Scientist: What surface of the target does this nanobody cover?

Colleague: It lies across several strands and the neighboring helices and loops of a phosphoribulokinase/uridine kinase domain-containing protein from Nostocales. All structures and binding outcomes here are computed estimates, with no measurements behind them.

Scientist: The target sequence is: MSDTRSSVIETIADTLIERAVALPSRVLRVAVTGITASGKSTLAQEVEQTLAKRGRSCINIAVDDFHNPRSLRHRRGRESAEGYYFDAYNYPLLIKLVLAPLGSGGNLVYQARGFDLETDALLEDEPKKANPGDIFLFAASFLLRPELVSYFDYRIYVDTDFEVAEQRGVNRDAAQLGSRENALHLYRQRYHAAQRIYFAQSNPVQHADALVKNNNLEEPILFFRAYH

The starting binder is: QVQLQESGGGLVQPGGSLRLSCAASGDTSSINAVGWYRQAPGHQRELVAVKLSDGTTFYTESVKGRFTISRDNARKMVYLQMNSLKPEDTAVYYCNAARWSSGGSYSDAEHYWGQGTQVTVSS

Modelled complex:
């Protein structure tokens, strides 16, 4: 990790700690979002590791553990952009099991997982109790959609150009998707096409508290929203 | 299609202020974002401030609280008010306009650039 990237991660960690301290009886729910292959998951992991080194409790919730059943998420076809944006994830379940219990008026009892992709079934995970001051990170592509955006206390948008993310994603996923050609097709027809539907429905950047320009992994640039 | 021309640069002492102006001409009706970038000798060009068409504004940490971006749509002007200037603010400043289609974003925008204006902060 470069000195520049480390400085950005440390600044994000400082910001999240400051925000968490301002909510003394609650937890901080943090969205780390961006297009597919933007680097949002890596950034969330780096922030989590930095918070852990500082002795702060940080829980990373895997939104992939909140999928819809296969019959629903593939009903528009396996390569459908609309299917990915509208049908892939069970956002009501994520709200019920995690976001609402951790929010205002909640009891801080949550379930970290709701769905098992291997069995294609709902998962009854062991309930867990959060402590005041805990920081929860959510790394996923569509977190600032209208039905979710108000549940997050701090929102980080990982801003990577589509061309950059496409190349990273194709390089990462080609073997699993059968070839570079298959990966490129799926990125264009499903993953990034879904991001464009999302942007047309709303402008998720306008809801962000911070932007991370992540085109150069060694030299990310951190921006903060101006409040008035 | 969109032409940008900066003005207002110059030499200023540390702690001083400058206001940069950017006149836009051509087809400006669908600009989604305006911004200011800067480039110091031997460094890459970096974004320092951006303002979206809905008024949402972002700044880098190094200029937050000191710089203010604003836009006058009627006059087709973009401004950067720079206060409490430091030697490390010395750079060529570029006005930027960005346009994208429905379903696009800043990350795949078409960018238009001015020719730049020099800001020098030294005693």
């Amino acid at each position: 990790m470069s000195d520049t990237r480390s400085s950005v991660i440390e600044t994000i960690a400082d910001t999240l700690i400051e925000r968490a301290v301002a909510l003394p009886s609650r937890v901080l729910r943090v969205a780390v979002t961006g297009i597919t292959a933007s680097g949002k998951s890596t950034l969330a992991q780096e922030v989590e590791q930095t918070l852990a080194k500082r002795g702060r409790s940080c829980i990373n919730i895997a939104v992939d553990d909140f999928h819809n059943p296969r019959s629903l998420r593939h009903r528009r076809g396996r390569e459908s952009a609309e299917g990915y944006y509208f049908d892939a994830y069970n956002y009501p379940l994520l709200i019920k099991l995690v976001l609402a219990p951790l929010g205002s008026g909640g009891n801080l009892v949550y379930q970290a997982r709701g769905f098992d992709l291997e069995t294609d079934a709902l998962l009854e995970d062991e309930p867990k109790k959060a402590n005041p001051g805990d920081i929860f990170l959510f790394a996923a592509s569509f977190l600032l959609r209208p039905e979710l955006v108000s549940y997050f206390d701090y929102r980080i948008y990982v801003d990577t150009d589509f061309e950059v993310a496409e190349q990273r994603g194709v390089n990462r996923d080609a073997a699993q998707l059968g070839s570079r050609e298959n990966a490129l097709h799926l990125y264009r027809q499903r993953y990034h096409a879904a991001q464009r539907i999302y942007f047309a429905q709303s402008n998720p950047v306008q809801h962000a508290d911070a932007l991370v320009k992540n085109n150069n992994l060694e030299e990310p640039i951190l921006f903060f929203r101006a409040y008035h | 299609q969109v032409q940008l021309q900066e003005s207002g640069g110059g030499l200023v002492q540390p702690g001083g202020s400058l206001r940069l102006s950017c006149a836009a001409s051509g087809d400006t009706s669908s600009i989604n974002a305006v911004g200011w970038y800067r480039q110091a000798p031997g460094h890459q060009r970096e974004l320092v401030a951006v303002k979206l068409s809905d008024g949402t504004t972002f700044y880098t940490e190094s200029v937050k609280g000191r710089f203010t971006i604003s836009r006058d749509n009627a006059r087709k002007m973009v401004y950067l008010q720079m206060n409490s200037l430091k030697p490390e603010d010395t750079a060529v400043y570029y006005c930027n306009a960005a346009r994208w289609s429905s379903g696009g974003s800043y990350s795949d925008a078409e960018h238009y650039w001015g020719q730049g204006t020099q800001v020098t902060v030294s005693s």

Numbering each chain sequentially, without an antibody scheme, what touches what?

Colleague: In the binder's CDR2 loop, T57 and Y59 pair backbones with target A226 and F224, while F58 rests on a largely hydrophobic patch. Framework residues meet target F223 and F224, and CDR3 reaches target D161, F162, R196 and F199. This design is our reference until one outranks it.

Scientist: What do the binder swaps F58→D and G104→W do?

Colleague: Predicted affinity falls sharply, and no reliable pose emerges. Binder F58 ordinarily covers target V205, A208, L211 and F223 through R225, where aspartate would probably bury a charge. G104 in CDR3 only grazes the target, but a bulky tryptophan there could also interfere.

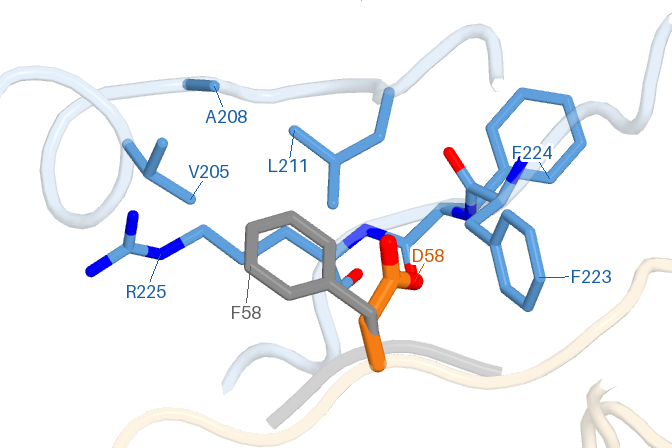
F58→D is overlaid on the earlier pose, with the old side chain gray, the new one orange, and target residues including L211 and F223 blue. Each close-up shows one of several predicted models, with close polar atoms joined by dashes; only those that persist from model to model count as bonds in the text.

Scientist: What about L52→F, S102→G and Y106→L?

Colleague: Predicted affinity rises greatly, making this the reference. In CDR2, L52 only brushes target V205, whereas F52 lies against target Q206, whose amide may suit a flat ring. Binder D54 gains a hydrogen bond to that glutamine, and binder S107 gains one to the backbone of target F162. Neither new CDR3 residue makes lasting contact, though either could contribute.

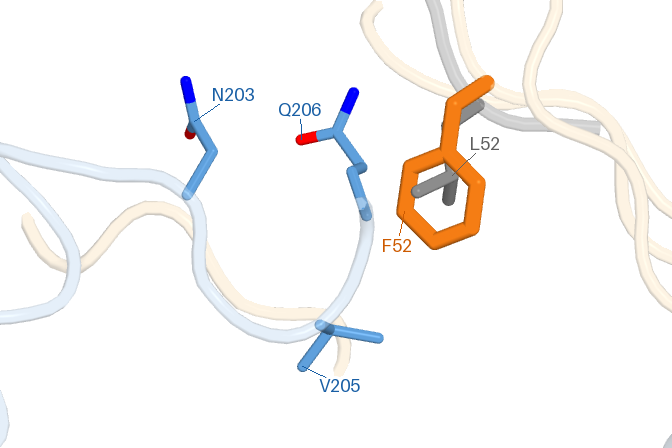
L52→F is shown beside target N203, V205 and Q206.

Scientist: And F58→W with S105→N?

Colleague: That design is predicted to bind far worse, and its placement is uncertain. Tryptophan keeps the aromatic character of binder F58 but may be too large for the patch around target L211 and F223. Asparagine could also disturb the contact between S105 in CDR3 and target F199.

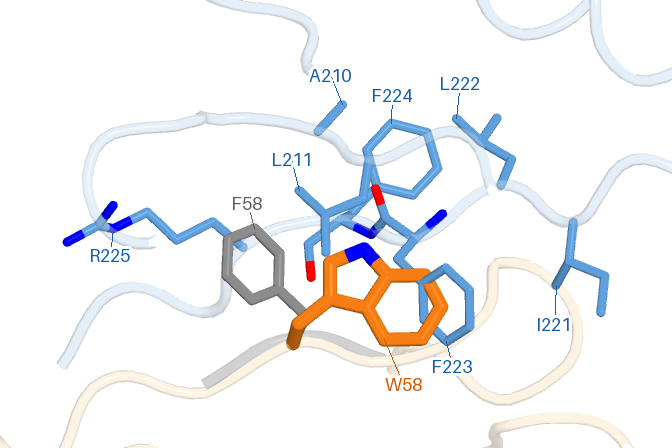
F58→W is overlaid on the earlier pose near target L211, F223 and R225.

Scientist: How do F58→V and Y59→F fare?

Colleague: Predicted affinity is much lower, with no dependable pose. Valine is hydrophobic but probably cannot span the surface that the binder's F58 ring covers. Binder Y59, which leans on target A226, loses its hydroxyl too, so the effects cannot be separated.

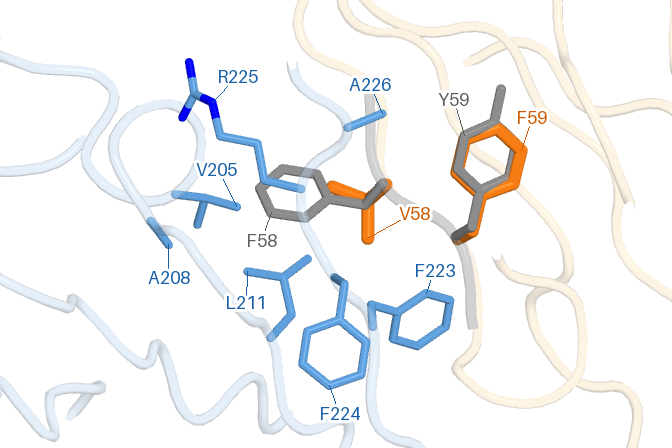
F58→V and Y59→F are overlaid on the earlier pose near target L211, F223, F224 and A226.

Scientist: What happens with Y59→V and S105→G?

Colleague: Predicted affinity decreases steeply. Binder V59 keeps the backbone bond to target F224 but no longer reaches A226, and binder G105 scarcely meets target F199. Binder S107 also trades its hydrogen bond with target F162 for one with D159. Both smaller residues appear to sacrifice useful packing.

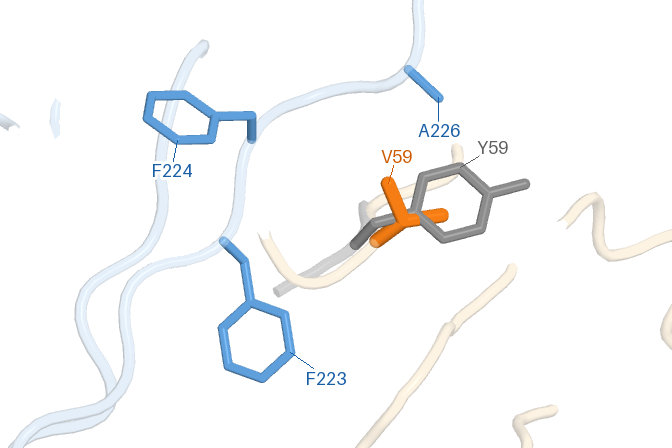
Y59→V is shown with target F223, F224 and A226.

Scientist: Suppose the swaps are F52→Y, T56→S and D108→Q?

Colleague: By the model, this design is far less likely to bind, and it has no trustworthy pose. In the reference, D108 in CDR3 forms a salt bridge with target R196, which neutral glutamine cannot reproduce. Binder F52 and T56 both touch target Q206, so adding a hydroxyl to one and removing a methyl from the other may also matter.

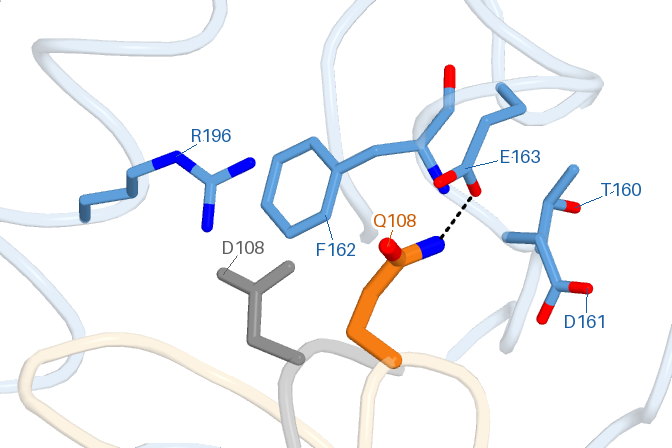
D108→Q is shown near target D161, F162 and R196.

Scientist: And Y59→M with D108→L?

Colleague: Predicted affinity is lower. Binder M59 retains the backbone bond to target F224 but loses contact with A226. Binder L108 rests against target F162 and R196 without the salt bridge. Hydrogen bonds to target T11 and F162 disappear as well, and nonpolar contact apparently does not compensate.

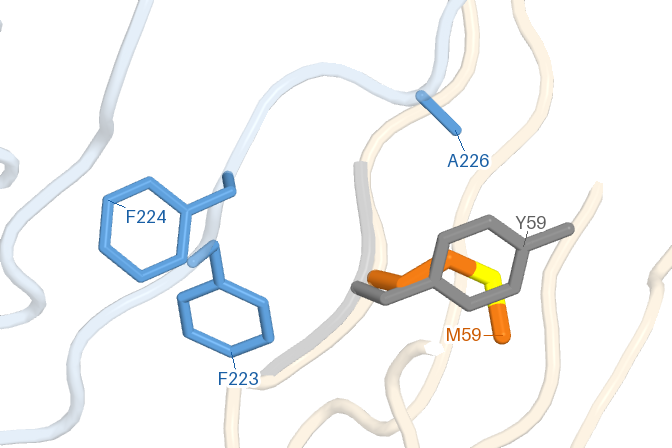
Y59→M is shown with target F223, F224 and A226.

Scientist: What comes of T56→V and T57→E?

Colleague: Predicted affinity increases, and both CDR2 swaps enter the reference. Binder V56 stays against target Q206 and replaces threonine's hydrogen bond to target R225 with packing, plausibly along arginine's hydrocarbon stem. Binder E57 keeps the backbone bond to target A226 while giving up packing there. Either swap could be responsible.

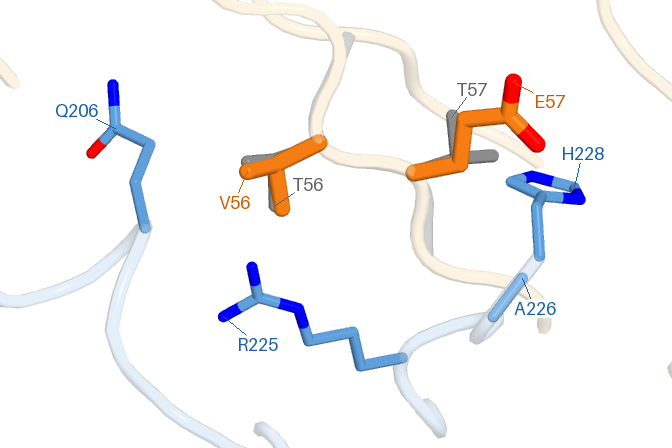
T56→V and T57→E are shown with target Q206, R225, A226 and H228.

Scientist: How about S101→P and A109→G?

Colleague: This design is predicted to bind better and becomes the reference. Neither CDR3 position holds a steady contact before or after. Yet binder W100 now settles against target V205 and Q206, while binder D108 loses its contacts with target F162 and R196. Proline restricts the backbone and glycine frees it, so together they may reshape the loop.

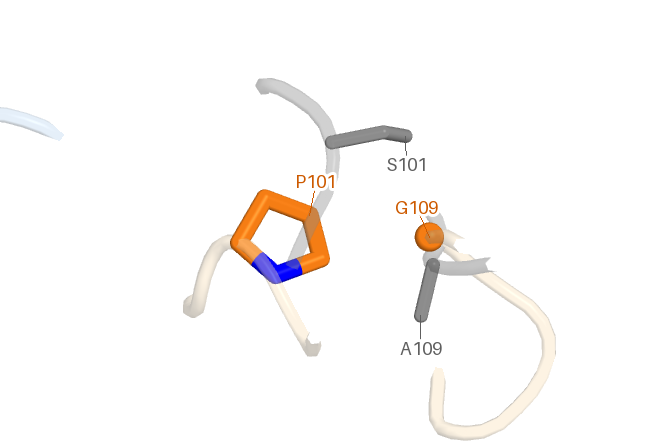
S101→P and A109→G are shown with the old binder overlaid on the new pose and no target residue near enough to draw.

Scientist: What follows from E57→D, F58→V and G102→A?

Colleague: Predicted affinity falls a long way, and the binder sits differently. Binder V58 meets target E82 and I197 instead of the patch around L211 and F223. Binder D57 lacks glutamate's bonds to target A226 and H228, and binder A102 finds no stable partner. Losing the ring may unseat CDR2, though three swaps share the result.

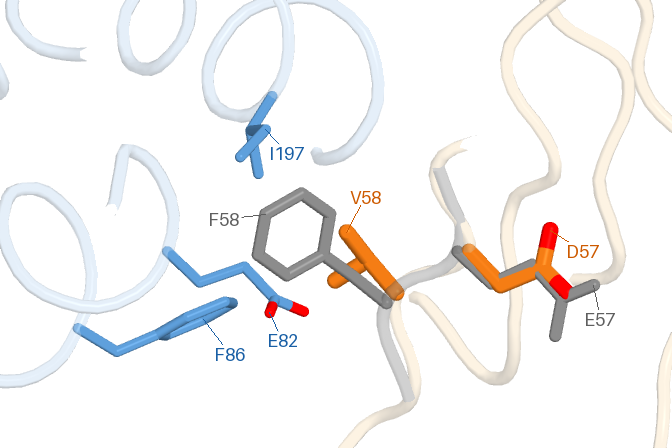
F58→V and E57→D are shown near target E82, F86 and I197, with the old binder overlaid on the new pose.

Scientist: And V56→L with E57→D?

Colleague: Predicted affinity is far lower, which the local contacts do not explain. Binder D57 preserves the bonds to target A226 and H228, and binder L56 touches target Q206 as well as R225. However, binder F52 and W100 both lose contact with that glutamine, so the longer leucine may crowd them away.

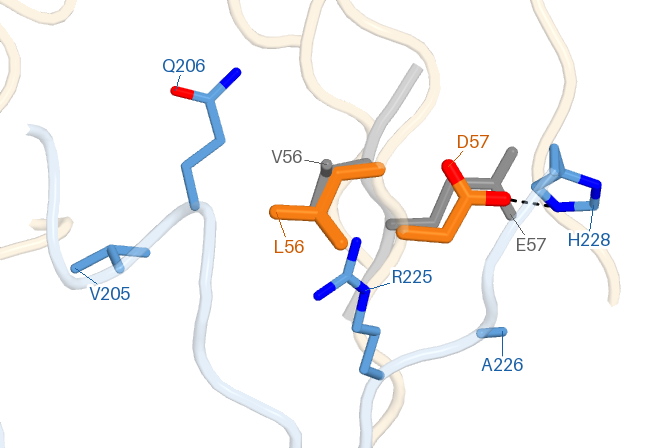
V56→L and E57→D are shown near target Q206, R225, A226 and H228.

Scientist: What do F52→D and S105→Q give?

Colleague: They give a large decrease in predicted affinity. Binder D52 hardly reaches target Q206, and binder W100 comes away from target V205 and Q206. In the reference, binder S105 hydrogen-bonds to target D159, D161 and K213. Glutamine bonds instead to target Y157 and the T160 backbone, suggesting it is too long for serine's polar niche.

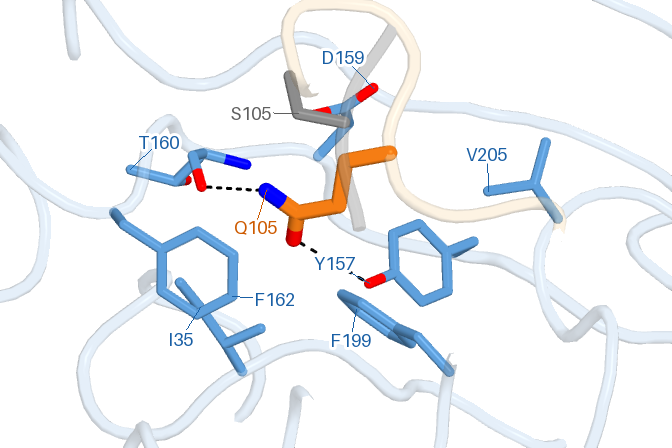
S105→Q is shown near target Y157, D159, T160 and F199.

Scientist: What about F58→N, W100→Q and L106→P?

Colleague: The model makes this design much less likely to bind, and its pose shifts. The original side chains cover target residues including V205, L211 and F223, while their replacements lie near target R172, Q176 and G178. Exchanging two aromatic rings for amides probably removes hydrophobic anchoring, and proline may further distort CDR3.

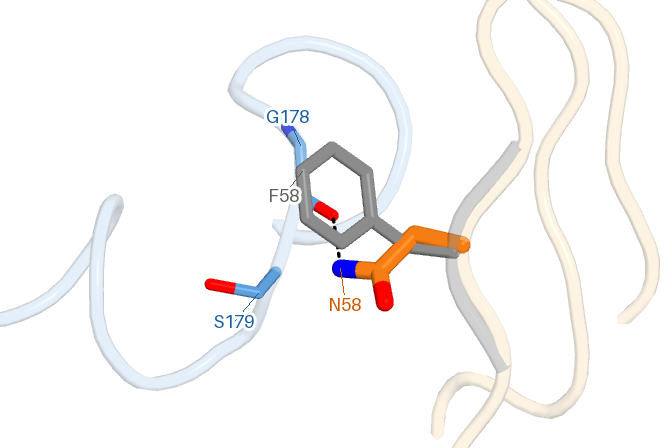
F58→N is shown near target G178 and S179, with the old binder overlaid on the new pose.

Scientist: And Y59→P, G103→I and L106→T?

Colleague: It is predicted to bind much worse, with no convincing placement. In the reference, these positions bond through their backbones to target F224, N203 and D159, respectively. Proline has no backbone amide hydrogen to donate, isoleucine restricts shapes open to glycine, and threonine offers target L211 less hydrophobic surface. Any of these could hurt.

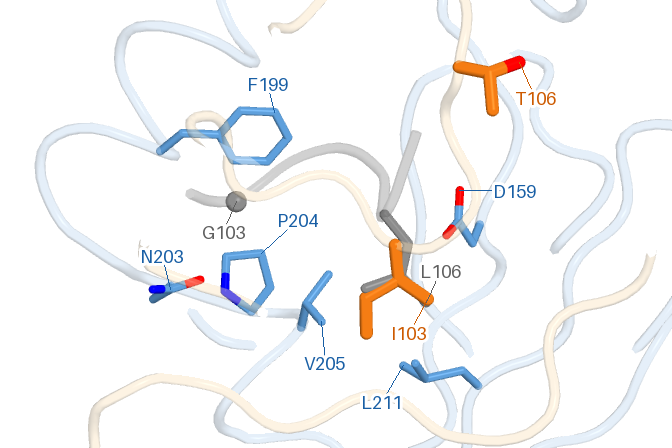
G103→I and L106→T are overlaid on the earlier pose near target D159, N203 and L211.

Scientist: How do E57→T and G102→E turn out?

Colleague: Predicted affinity decreases greatly. Binder T57 keeps the backbone bond to target A226 but loses glutamate's hydrogen bond and packing with target H228. Binder E102, like glycine, only skims target F199 and N203. Binder G104 loses its bond to target Y157, and binder D108 approaches target D161, so repulsion between like charges may add to the cost.

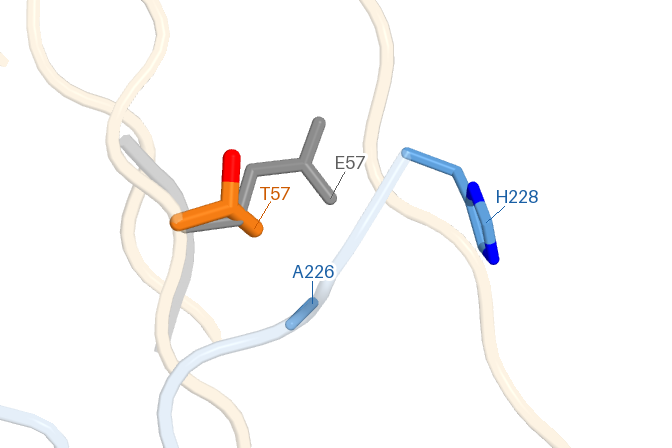
E57→T is shown with target A226 and H228.

Scientist: Which design comes out on top?

Colleague: The one carrying L52→F, T56→V, T57→E, S101→P, S102→G, Y106→L and A109→G. Its predicted affinity is far higher than the starting binder's, and its interface is modelled with confidence.

Its sequence is: QVQLQESGGGLVQPGGSLRLSCAASGDTSSINAVGWYRQAPGHQRELVAVKFSDGVEFYTESVKGRFTISRDNARKMVYLQMNSLKPEDTAVYYCNAARWPGGGSLSDGEHYWGQGTQVTVSS

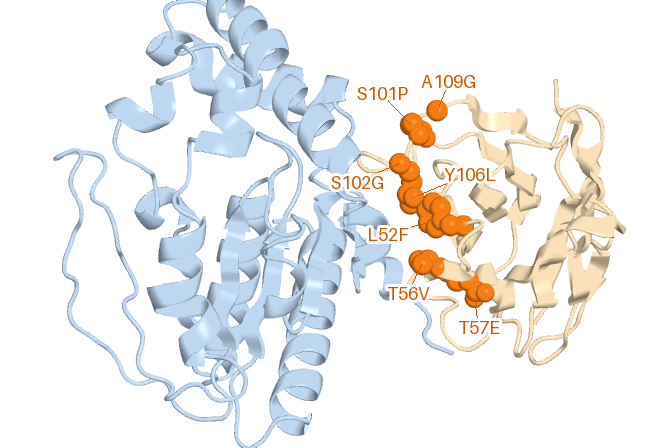
The whole final complex shows the target in pale blue and the binder in pale orange, with side chains that differ from the start as orange spheres.

Scientist: So what does this target want from a binder?

Colleague: The predictions favor phenylalanine at binder position 58, covering the patch around target L211 and F223, flanked by backbone pairing with target A226 and F224. Beside it, they favor tyrosine at 59, a compact valine at 56, and glutamate at 57 reaching target H228. Binder rings at 52 and 100 cover target Q206, while framework L47, T60, E61 and K64 extend the contact along target L222 to F224.

In CDR3, they favor P101 with G109, glycines at 102 through 104, leucine at 106, and small polar serines at 105 and 107 facing target D161 and K213. They disfavor designs that replace binder F58 or Y59, pull the rings off target Q206, or enlarge the binder's glycine stretch or S105. Because every design combines swaps, each single-position preference remains an inference.